# Changes to a minibinder against a phage virion morphogenesis protein

The target was a phage virion morphogenesis protein from Geobacteraceae.

Target sequence: MEISVKVHDEQAKQLLAAVSSRYGNLRPAFGAIGEIMTRRVDDRFEGQRDPDGNPWLPTKVLSNYLGYVGTRKGYKRKEAYTQAGRFRASFARYLEGKKILQLTGALRRDIHYQADDTHVEWGTSGRIPYAGIHQFGGMAGRGRKVKIPARPYLGRNVGDTMEIAPADRQAAIDILSDHLTSS

Starting binder: MSEEEKYVDEVLKSYPKEDRKDAKIILNVILGILKSYPEKDGRPVFRFNPKNLKKMKEAVERLRKRNNLSSSAILSDLFEKLYKVLKKEDK

Computed backbone of the complex, before any changes:
Amino acid sequence: MEISVKVHDEQAKQLLAAVSSRYGNLRPAFGAIGEIMTRRVDDRFEGQRDPDGNPWLPTKVLSNYLGYVGTRKGYKRKEAYTQAGRFRASFARYLEGKKILQLTGALRRDIHYQADDTHVEWGTSGRIPYAGIHQFGGMAGRGRKVKIPARPYLGRNVGDTMEIAPADRQAAIDILSDHLTSS
Amino acid sequence: MSEEEKYVDEVLKSYPKEDRKDAKIILNVILGILKSYPEKDGRPVFRFNPKNLKKMKEAVERLRKRNNLSSSAILSDLFEKLYKVLKKEDK
């Protein structure tokens, strides 16, 4: 049960009645917001970019893959390494070009929205234990010694929280404007 | 001052003093989307659940009557003023 809304049924019923009776049905606007926000998150997974368009940093999976290549399994050493034993720049860029978050396919599929007459919510369900560290980054692994860089997908990180990115905000306000001024 | 309070204050400068209270009510409902925030316990989510929609309608009605305009005109003007403020933040 990942939604932590603490509003009692009575308050929700009163709000729903007021929306339905006095300002038209906002559900279409909420649905449209949910649709576009989840699509924009999916685009970020596909492009491996944060909400501001910046590319994500390499993941622990890439770091583990680099360790595997370092054992010379499955790759020719001359194509991957210089004589000094460092990765060639072209090979490093090749590794970064792989989808960094293939291990997060479950997270990408978990992105959803819910909309009704009173609200819209979009993001994750809580079934994906690494959803938070993916968005915010942090320390992980045994003894919490592995630094995991943030790879934001839902919002712009600000301090220890997130905010809606300007482009997402604009899209939501455009939908509200169209709904409220066309009716 | 919070980000949404800054936007509201800036938009209100474009209104006559007598209209600012009602315009503020409407803006606070619309800008509630800026108050959506994640749960820190590993469930990133945004939530937009506007409150006071009845008060918003009453404020629109008062603005409509005071200015002899339609509700659509009142809201279109408010959104236009809001867009102008939001575009400044993008630059």

All structures were modeled, and every binding outcome is a prediction drawn from those models rather than a measurement.

## Trial 1: E39→D, G42→S

E39→D and G42→S in the binder greatly weakened predicted binding. Position 39, on strand 1, made no stable contact in either form. On strand 2, G42 had grazed target A131 and G132, whereas serine grazed L154 and M162. The binder shifted, and its I33 and L34 lost packing on target W122, A172 and R169. Losing glycine's backbone flexibility may have contributed. The starting design remained the lead.

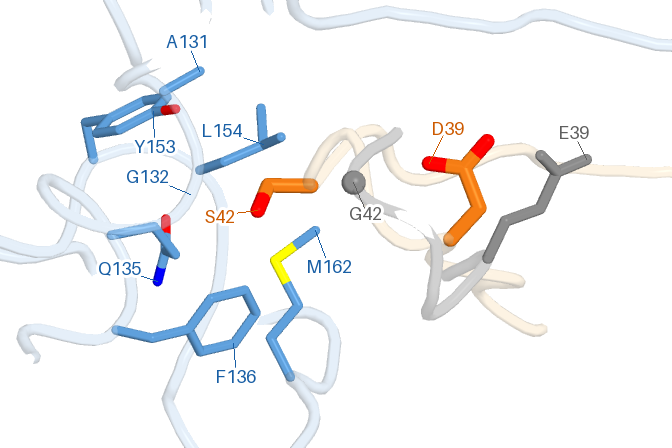
G42→S and E39→D near target A131, G132, L154 and M162, with the old binder laid onto the new pose (old side chains gray, new orange, target residues blue). Here and below, any dashes link polar atoms that lie close in one sampled model; the description keeps to bonds found in a majority of the models.

## Trial 2: L31→M, E39→L, L75→I, F79→L

Modeling placed L31→M, E39→L, L75→I and F79→L far below the current lead. Binder F79, on helix 4, had covered target I173, L176, S177, L180 and T181; the smaller leucine reached only S177, a plausible source of the loss. Binder I75 kept target Y23 and L180 and added T181, while M31 and L39 made no lasting contact. The pose also moved.

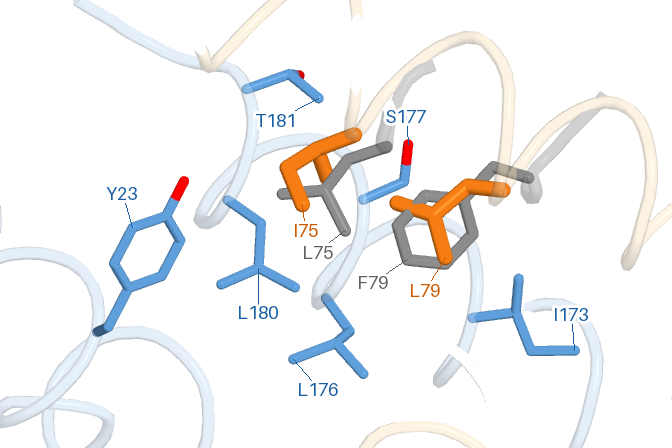
F79→L and L75→I with target Y23, I173, L176, S177, L180 and T181.

## Trial 3: P44→L, S72→K

Engineered into the current lead, P44→L and S72→K tightened predicted binding. Binder position 44, on strand 2, kept its backbone hydrogen bonds to target T124, but its packing moved from T124, A131, G132 and Y153 to Q135, F136, L154 and M162. Leucine's longer reach probably suited this largely hydrophobic patch. On helix 4, position 72 exchanged a hydrogen bond to the backbone of target T181 for packing against that residue. Both changes were carried forward.

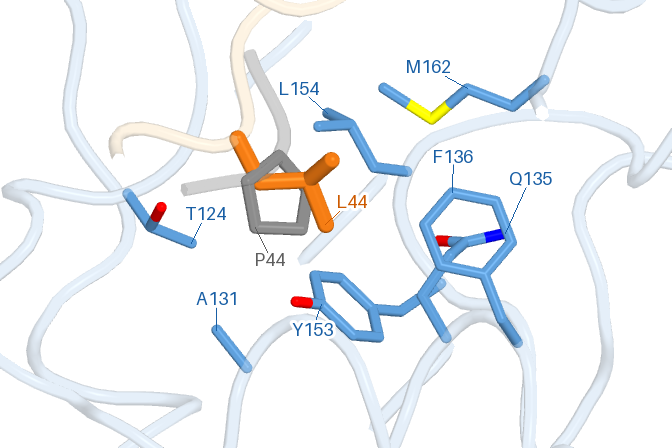
P44→L with target T124, Q135, F136, L154 and M162.

## Trial 4: I30→Y, L44→F, F46→V, L53→G

The predicted consequence of I30→Y, L44→F, F46→V and L53→G was much weaker binding, with no reliable pose. Binder F46 had packed broadly around target W122, L154 and I164, and binder L53 had touched target L26. Valine and glycine would supply much less hydrophobic surface, while the new rings at 30 and 44 may have been too bulky. The effects could not be separated.

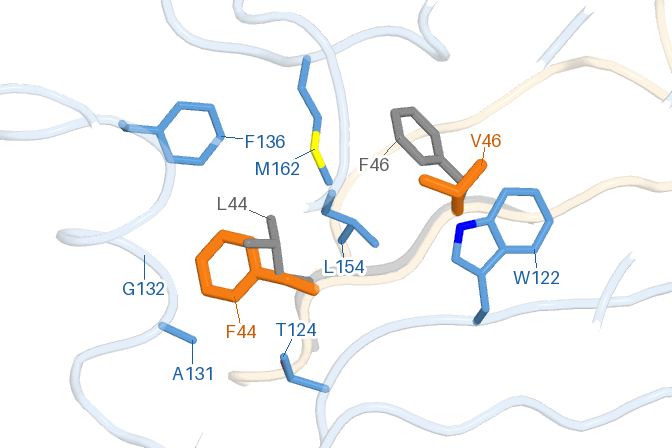
L44→F and F46→V with target W122, T124, F136, L154 and M162.

## Trial 5: R43→F, V45→F, S71→A, F79→L

R43→F, V45→F, S71→A and F79→L in the binder sharply weakened predicted binding and left the pose uncertain. Phenylalanine could not reproduce the salt bridge from binder R43 to target E121. Binder V45 had lain against target W122 and G123, perhaps with little room for a ring, and S71 had only brushed target Y23. The side chain at 79 was again made smaller.

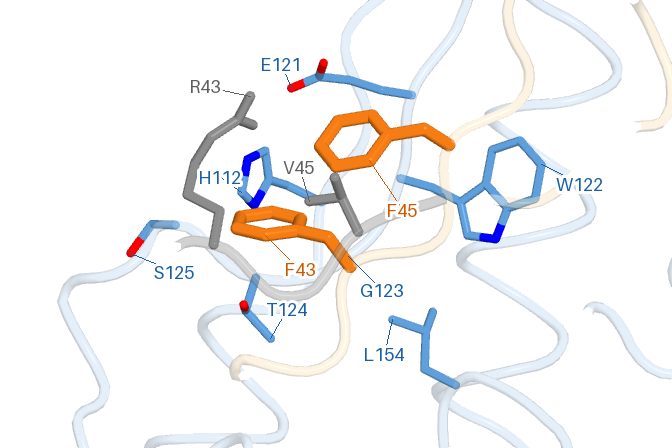
R43→F and V45→F near target E121, W122, G123 and S125, with the variant laid onto the earlier pose.

## Trial 6: K57→T, L86→R

The calculations ranked K57→T with L86→R below the current lead. Binder T57, on helix 3, kept contact with target Y23 and added V19. On helix 4, L86 had packed on target R169; arginine gained a hydrogen bond to target Q170 but placed its positive charge near R169. Repulsion was a likely cost, and binder M56 and Y83 also lost packing.

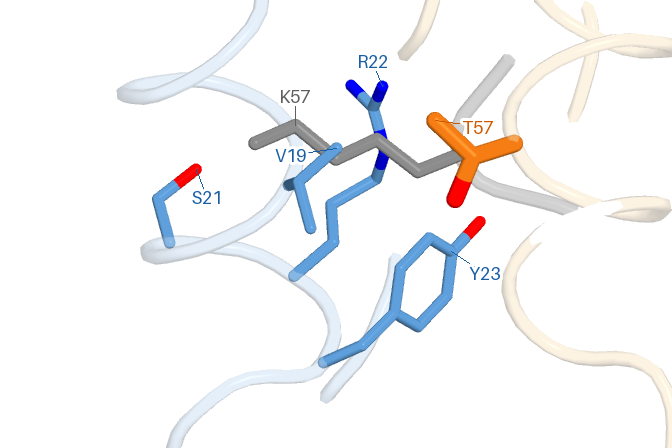
K57→T with target V19, S21, R22 and Y23.

## Trial 7: L75→I, F79→I, Y83→F, L86→Q

Introduced into the current lead, L75→I, F79→I, Y83→F and L86→Q greatly loosened predicted binding, and no dependable pose emerged. All lay on the face of binder helix 4 that met the target's C-terminal helix. Y83→F removed the hydroxyl that had bonded to target D174, and L86→Q made the contact with target R169 polar. The β-branched isoleucines may have fitted the helix less well.

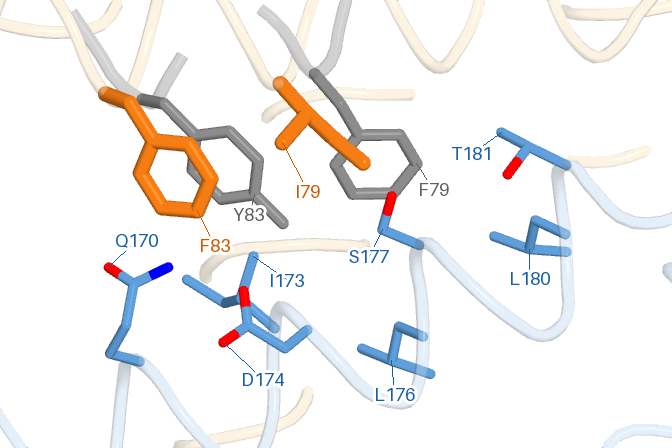
F79→I and Y83→F near target I173, D174, S177 and L180, with the variant laid onto the earlier pose.

## Trial 8: F46→M, L53→K

The predicted consequence of F46→M and L53→K was stronger binding, in a shifted pose. Binder strand 2 slid along the target strand by two residues: position 46 now paired its backbone with target V120 instead of W122, and position 44 with W122 instead of T124. The methionine packed among target I33, W122 and A172, where its flexible, nonpolar chain probably fitted well. Binder position 53 left target L26 for Y23 and G24, and the binder's own I33 gained target F30 and L176. Both changes were kept, although neither could be credited alone.

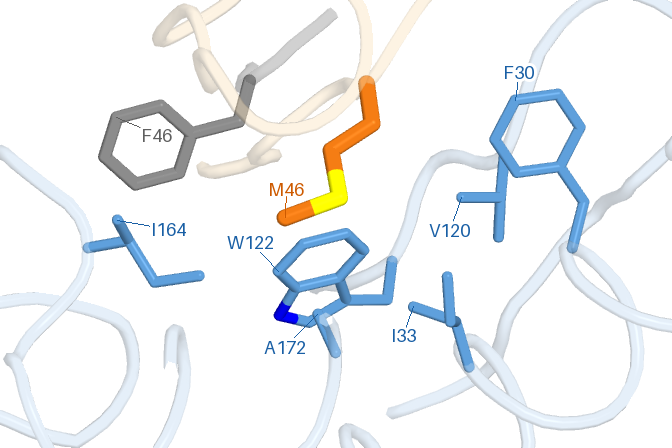
F46→M with target I33, V120, W122 and A172, with the old binder laid onto the new pose.

## Trial 9: I33→L, R43→M, L44→D, M46→Y

I33→L, R43→M, L44→D and M46→Y in the binder were predicted to weaken binding greatly, and the model found no convincing pose. Methionine at 43 could not form the salt bridge to target E121. Aspartate at 44 brought a charge to the site lined by target W122, L154 and M162, and tyrosine added a hydroxyl at the nonpolar site of 46. Either could be costly to bury. Binder I33 had packed on target L26, F30 and L176.

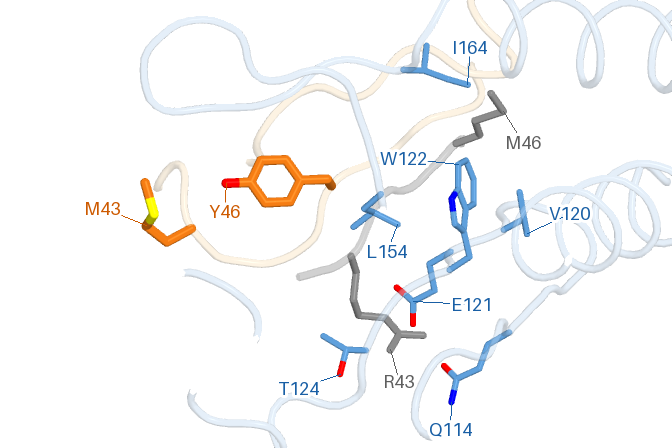
M46→Y and R43→M near target V120, E121, W122 and T124, with the variant laid onto the earlier pose.

## Trial 10: E39→S, V45→Q, Y83→K, L86→M

Modeling placed E39→S, V45→Q, Y83→K and L86→M above the current lead. Binder S39 made a hydrogen bond to target E121, where glutamate had made no steady contact. Q45 kept valine's packing on target H119 and E121 and added a hydrogen bond to H119.

On binder helix 4, position 83 left target Q170 to pack on I173 and form a salt bridge with D174. M86 packed on target R169 and I173, which leucine had only skimmed. Binder E3 and Y7 also gained polar contacts with target R169. Better matching of polar groups plausibly explained the gain, and all four changes were carried forward.

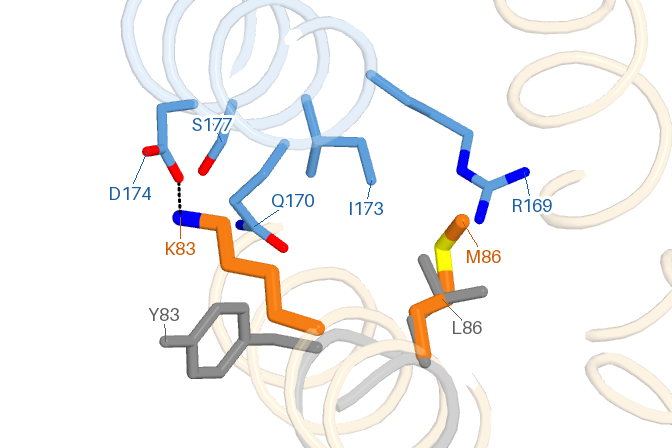
Y83→K and L86→M with target R169, Q170, I173 and D174.

## Trial 11: I33→M, F48→V

Engineered into the current lead, I33→M and F48→V roughly preserved predicted binding. Binder M33, on helix 2, kept target L176 but lost F30. In the loop after strand 2, V48 lost target Y23 and L26 but retained F30 and the backbone pairing with T118. Binder K53 picked up target L26 and a hydrogen bond to the G24 backbone, perhaps compensating. The lead was unchanged.

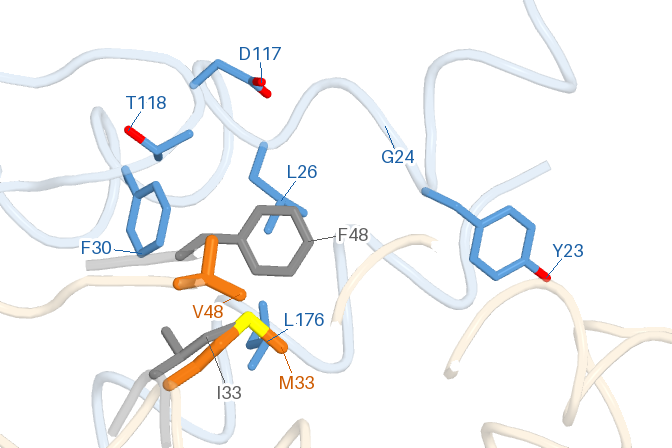
F48→V and I33→M with target Y23, L26, F30, T118 and L176.

## Trial 12: F48→W, L75→P, F79→Q, D90→N

The computed consequence of F48→W, L75→P, F79→Q and D90→N was far weaker binding. Binder W48 kept phenylalanine's contacts and added a hydrogen bond to the backbone of target D117, so the damage more likely arose on helix 4. There, proline, a helix breaker, lost target Y23; Q79 left the hydrophobic patch for target T181; and neutral N90 lost the salt bridge to target R169. The pose shifted, and binder E3 and Y7 also released R169.

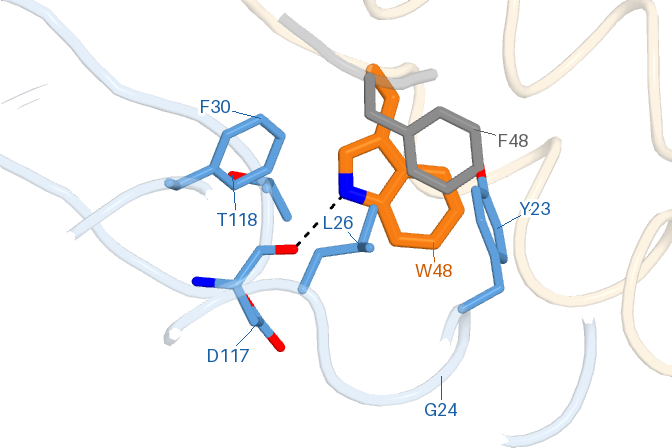
F48→W with target Y23, L26, F30, D117 and T118.

## Trial 13: Y7→E, I33→Y, K57→Y, F79→Q

Y7→E, I33→Y, K57→Y and F79→Q in the binder greatly weakened predicted binding, with no trustworthy placement on the target. Binder Y7 had hydrogen-bonded to target R169, and K57 had rested on target Y23. Tyrosine at 33 may have crowded target F30 and L176, while glutamine at 79 again offered a polar group to a mostly nonpolar surface.

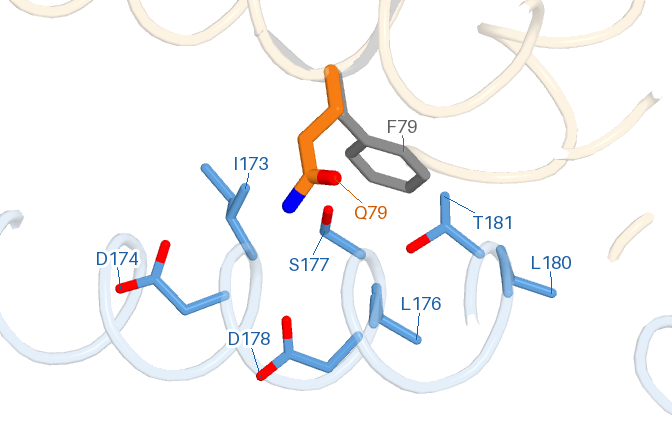
F79→Q near target I173, L176, S177 and L180, with the variant laid onto the earlier pose.

## Trial 14: S39→N, K57→S, F79→M, M86→D

The calculations put S39→N, K57→S, F79→M and M86→D about level with the current lead, which was retained. Binder N39 kept the hydrogen bond to target E121, and S57 still touched target Y23. M79 contacted only target S177, giving up I173, L176 and L180. Binder D86 kept its packing and added a salt bridge to target R169, possibly offsetting that loss, although binder E3 lost its own bridge to R169.

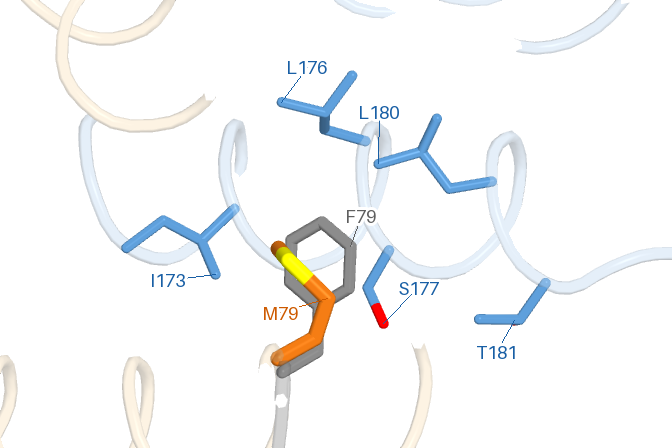
F79→M with target I173, L176, S177, L180 and T181.

## Trial 15: M46→I, F79→D

Built into the current lead, M46→I and F79→D severely loosened predicted binding and gave no credible pose. Aspartate put a charge where binder F79 had met target I173, L176 and L180, probably an expensive exchange. The shorter, branched isoleucine may also have filled the site at target I33, W122 and A172 poorly.

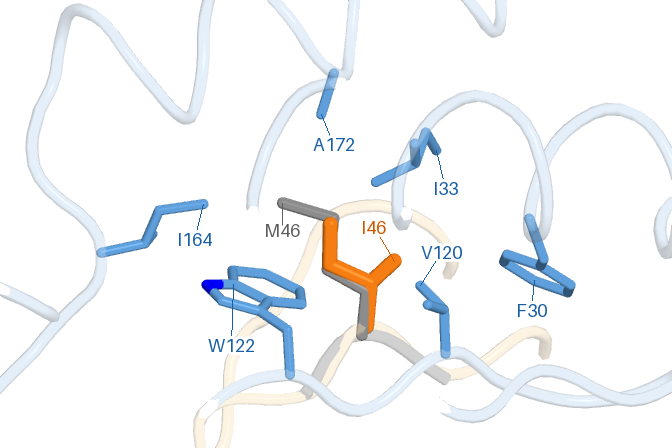
M46→I with target F30, I33, V120, W122, I164 and A172.

## Trial 16: M46→F, K57→E

The predicted consequence of M46→F and K57→E was essentially unchanged binding. Binder F46 kept methionine's contacts, including backbone pairing with target V120, and added packing on V120 and I164. The shifted strand pairing therefore did not require methionine. Binder E57 stayed on target Y23 and hydrogen-bonded to S20. However, binder S39 lost its bond to target E121, and R43 lost some packing. Neither change was adopted.

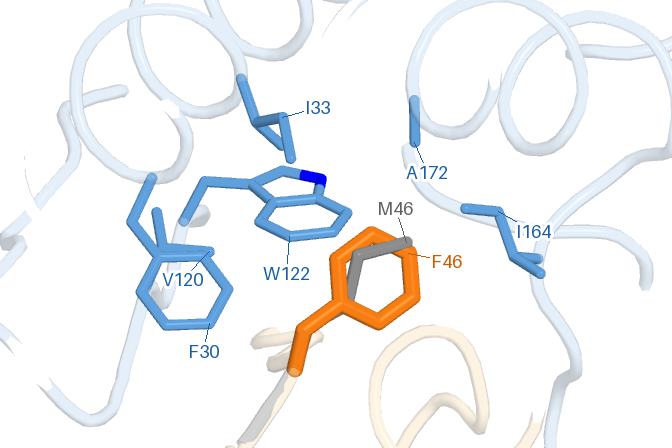
M46→F with target I33, V120, W122, I164 and A172.

## Final design

The best design came from trial 10 and carried E39→S, P44→L, V45→Q, F46→M, L53→K, S72→K, Y83→K and L86→M. It was predicted to bind far better than the starting design, with a confidently modeled interface.

Final binder: MSEEEKYVDEVLKSYPKEDRKDAKIILNVILGILKSYPSKDGRLQMRFNPKNKKKMKEAVERLRKRNNLSSKAILSDLFEKLKKVMKKEDK

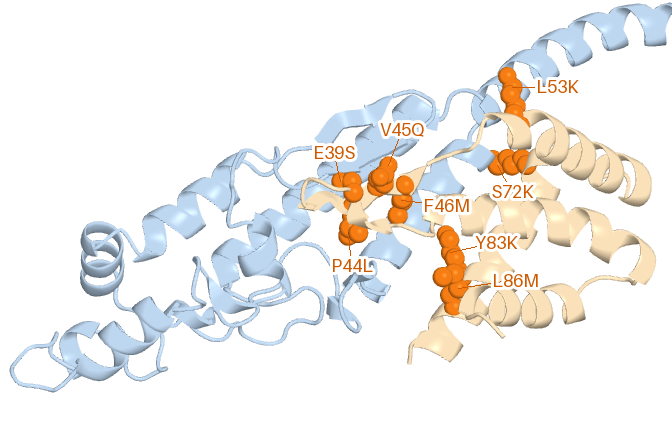
The whole final complex, with the target pale blue, the binder pale orange and side chains that differ from the start as orange spheres.

## What the predictions favor

Because changes were always made in groups, preferences at single positions are inferences. The predictions favored a binder strand paired with target T118, V120 and W122. Its hydrophobic anchors were leucine at 44, against target W122, L154 and M162, and methionine or phenylalanine at 46, against target I33, W122 and A172. Binder R43, S39 and Q45 supplied polar partners for target E121 and H119. Nonpolar residues at binder 33 and 48 covered target L176 and F30, with some latitude in size, while position 57 accepted lysine, serine or glutamate beside target Y23.

On binder helix 4, the predictions favored phenylalanine at 79 over target I173, L176 and L180; methionine was the only replacement found in a variant that held level. They also favored complementary charges, with binder K83 facing target D174 and binder E3 and D90 facing target R169, beside which position 86 accepted methionine or aspartate.

Features to avoid, judging from the variants predicted to bind worse, were positive charge beside target R169, loss of binder R43, charge at 44, β-branched residues or tyrosine at 46, polar or branched aliphatic residues at 79, and proline within helix 4.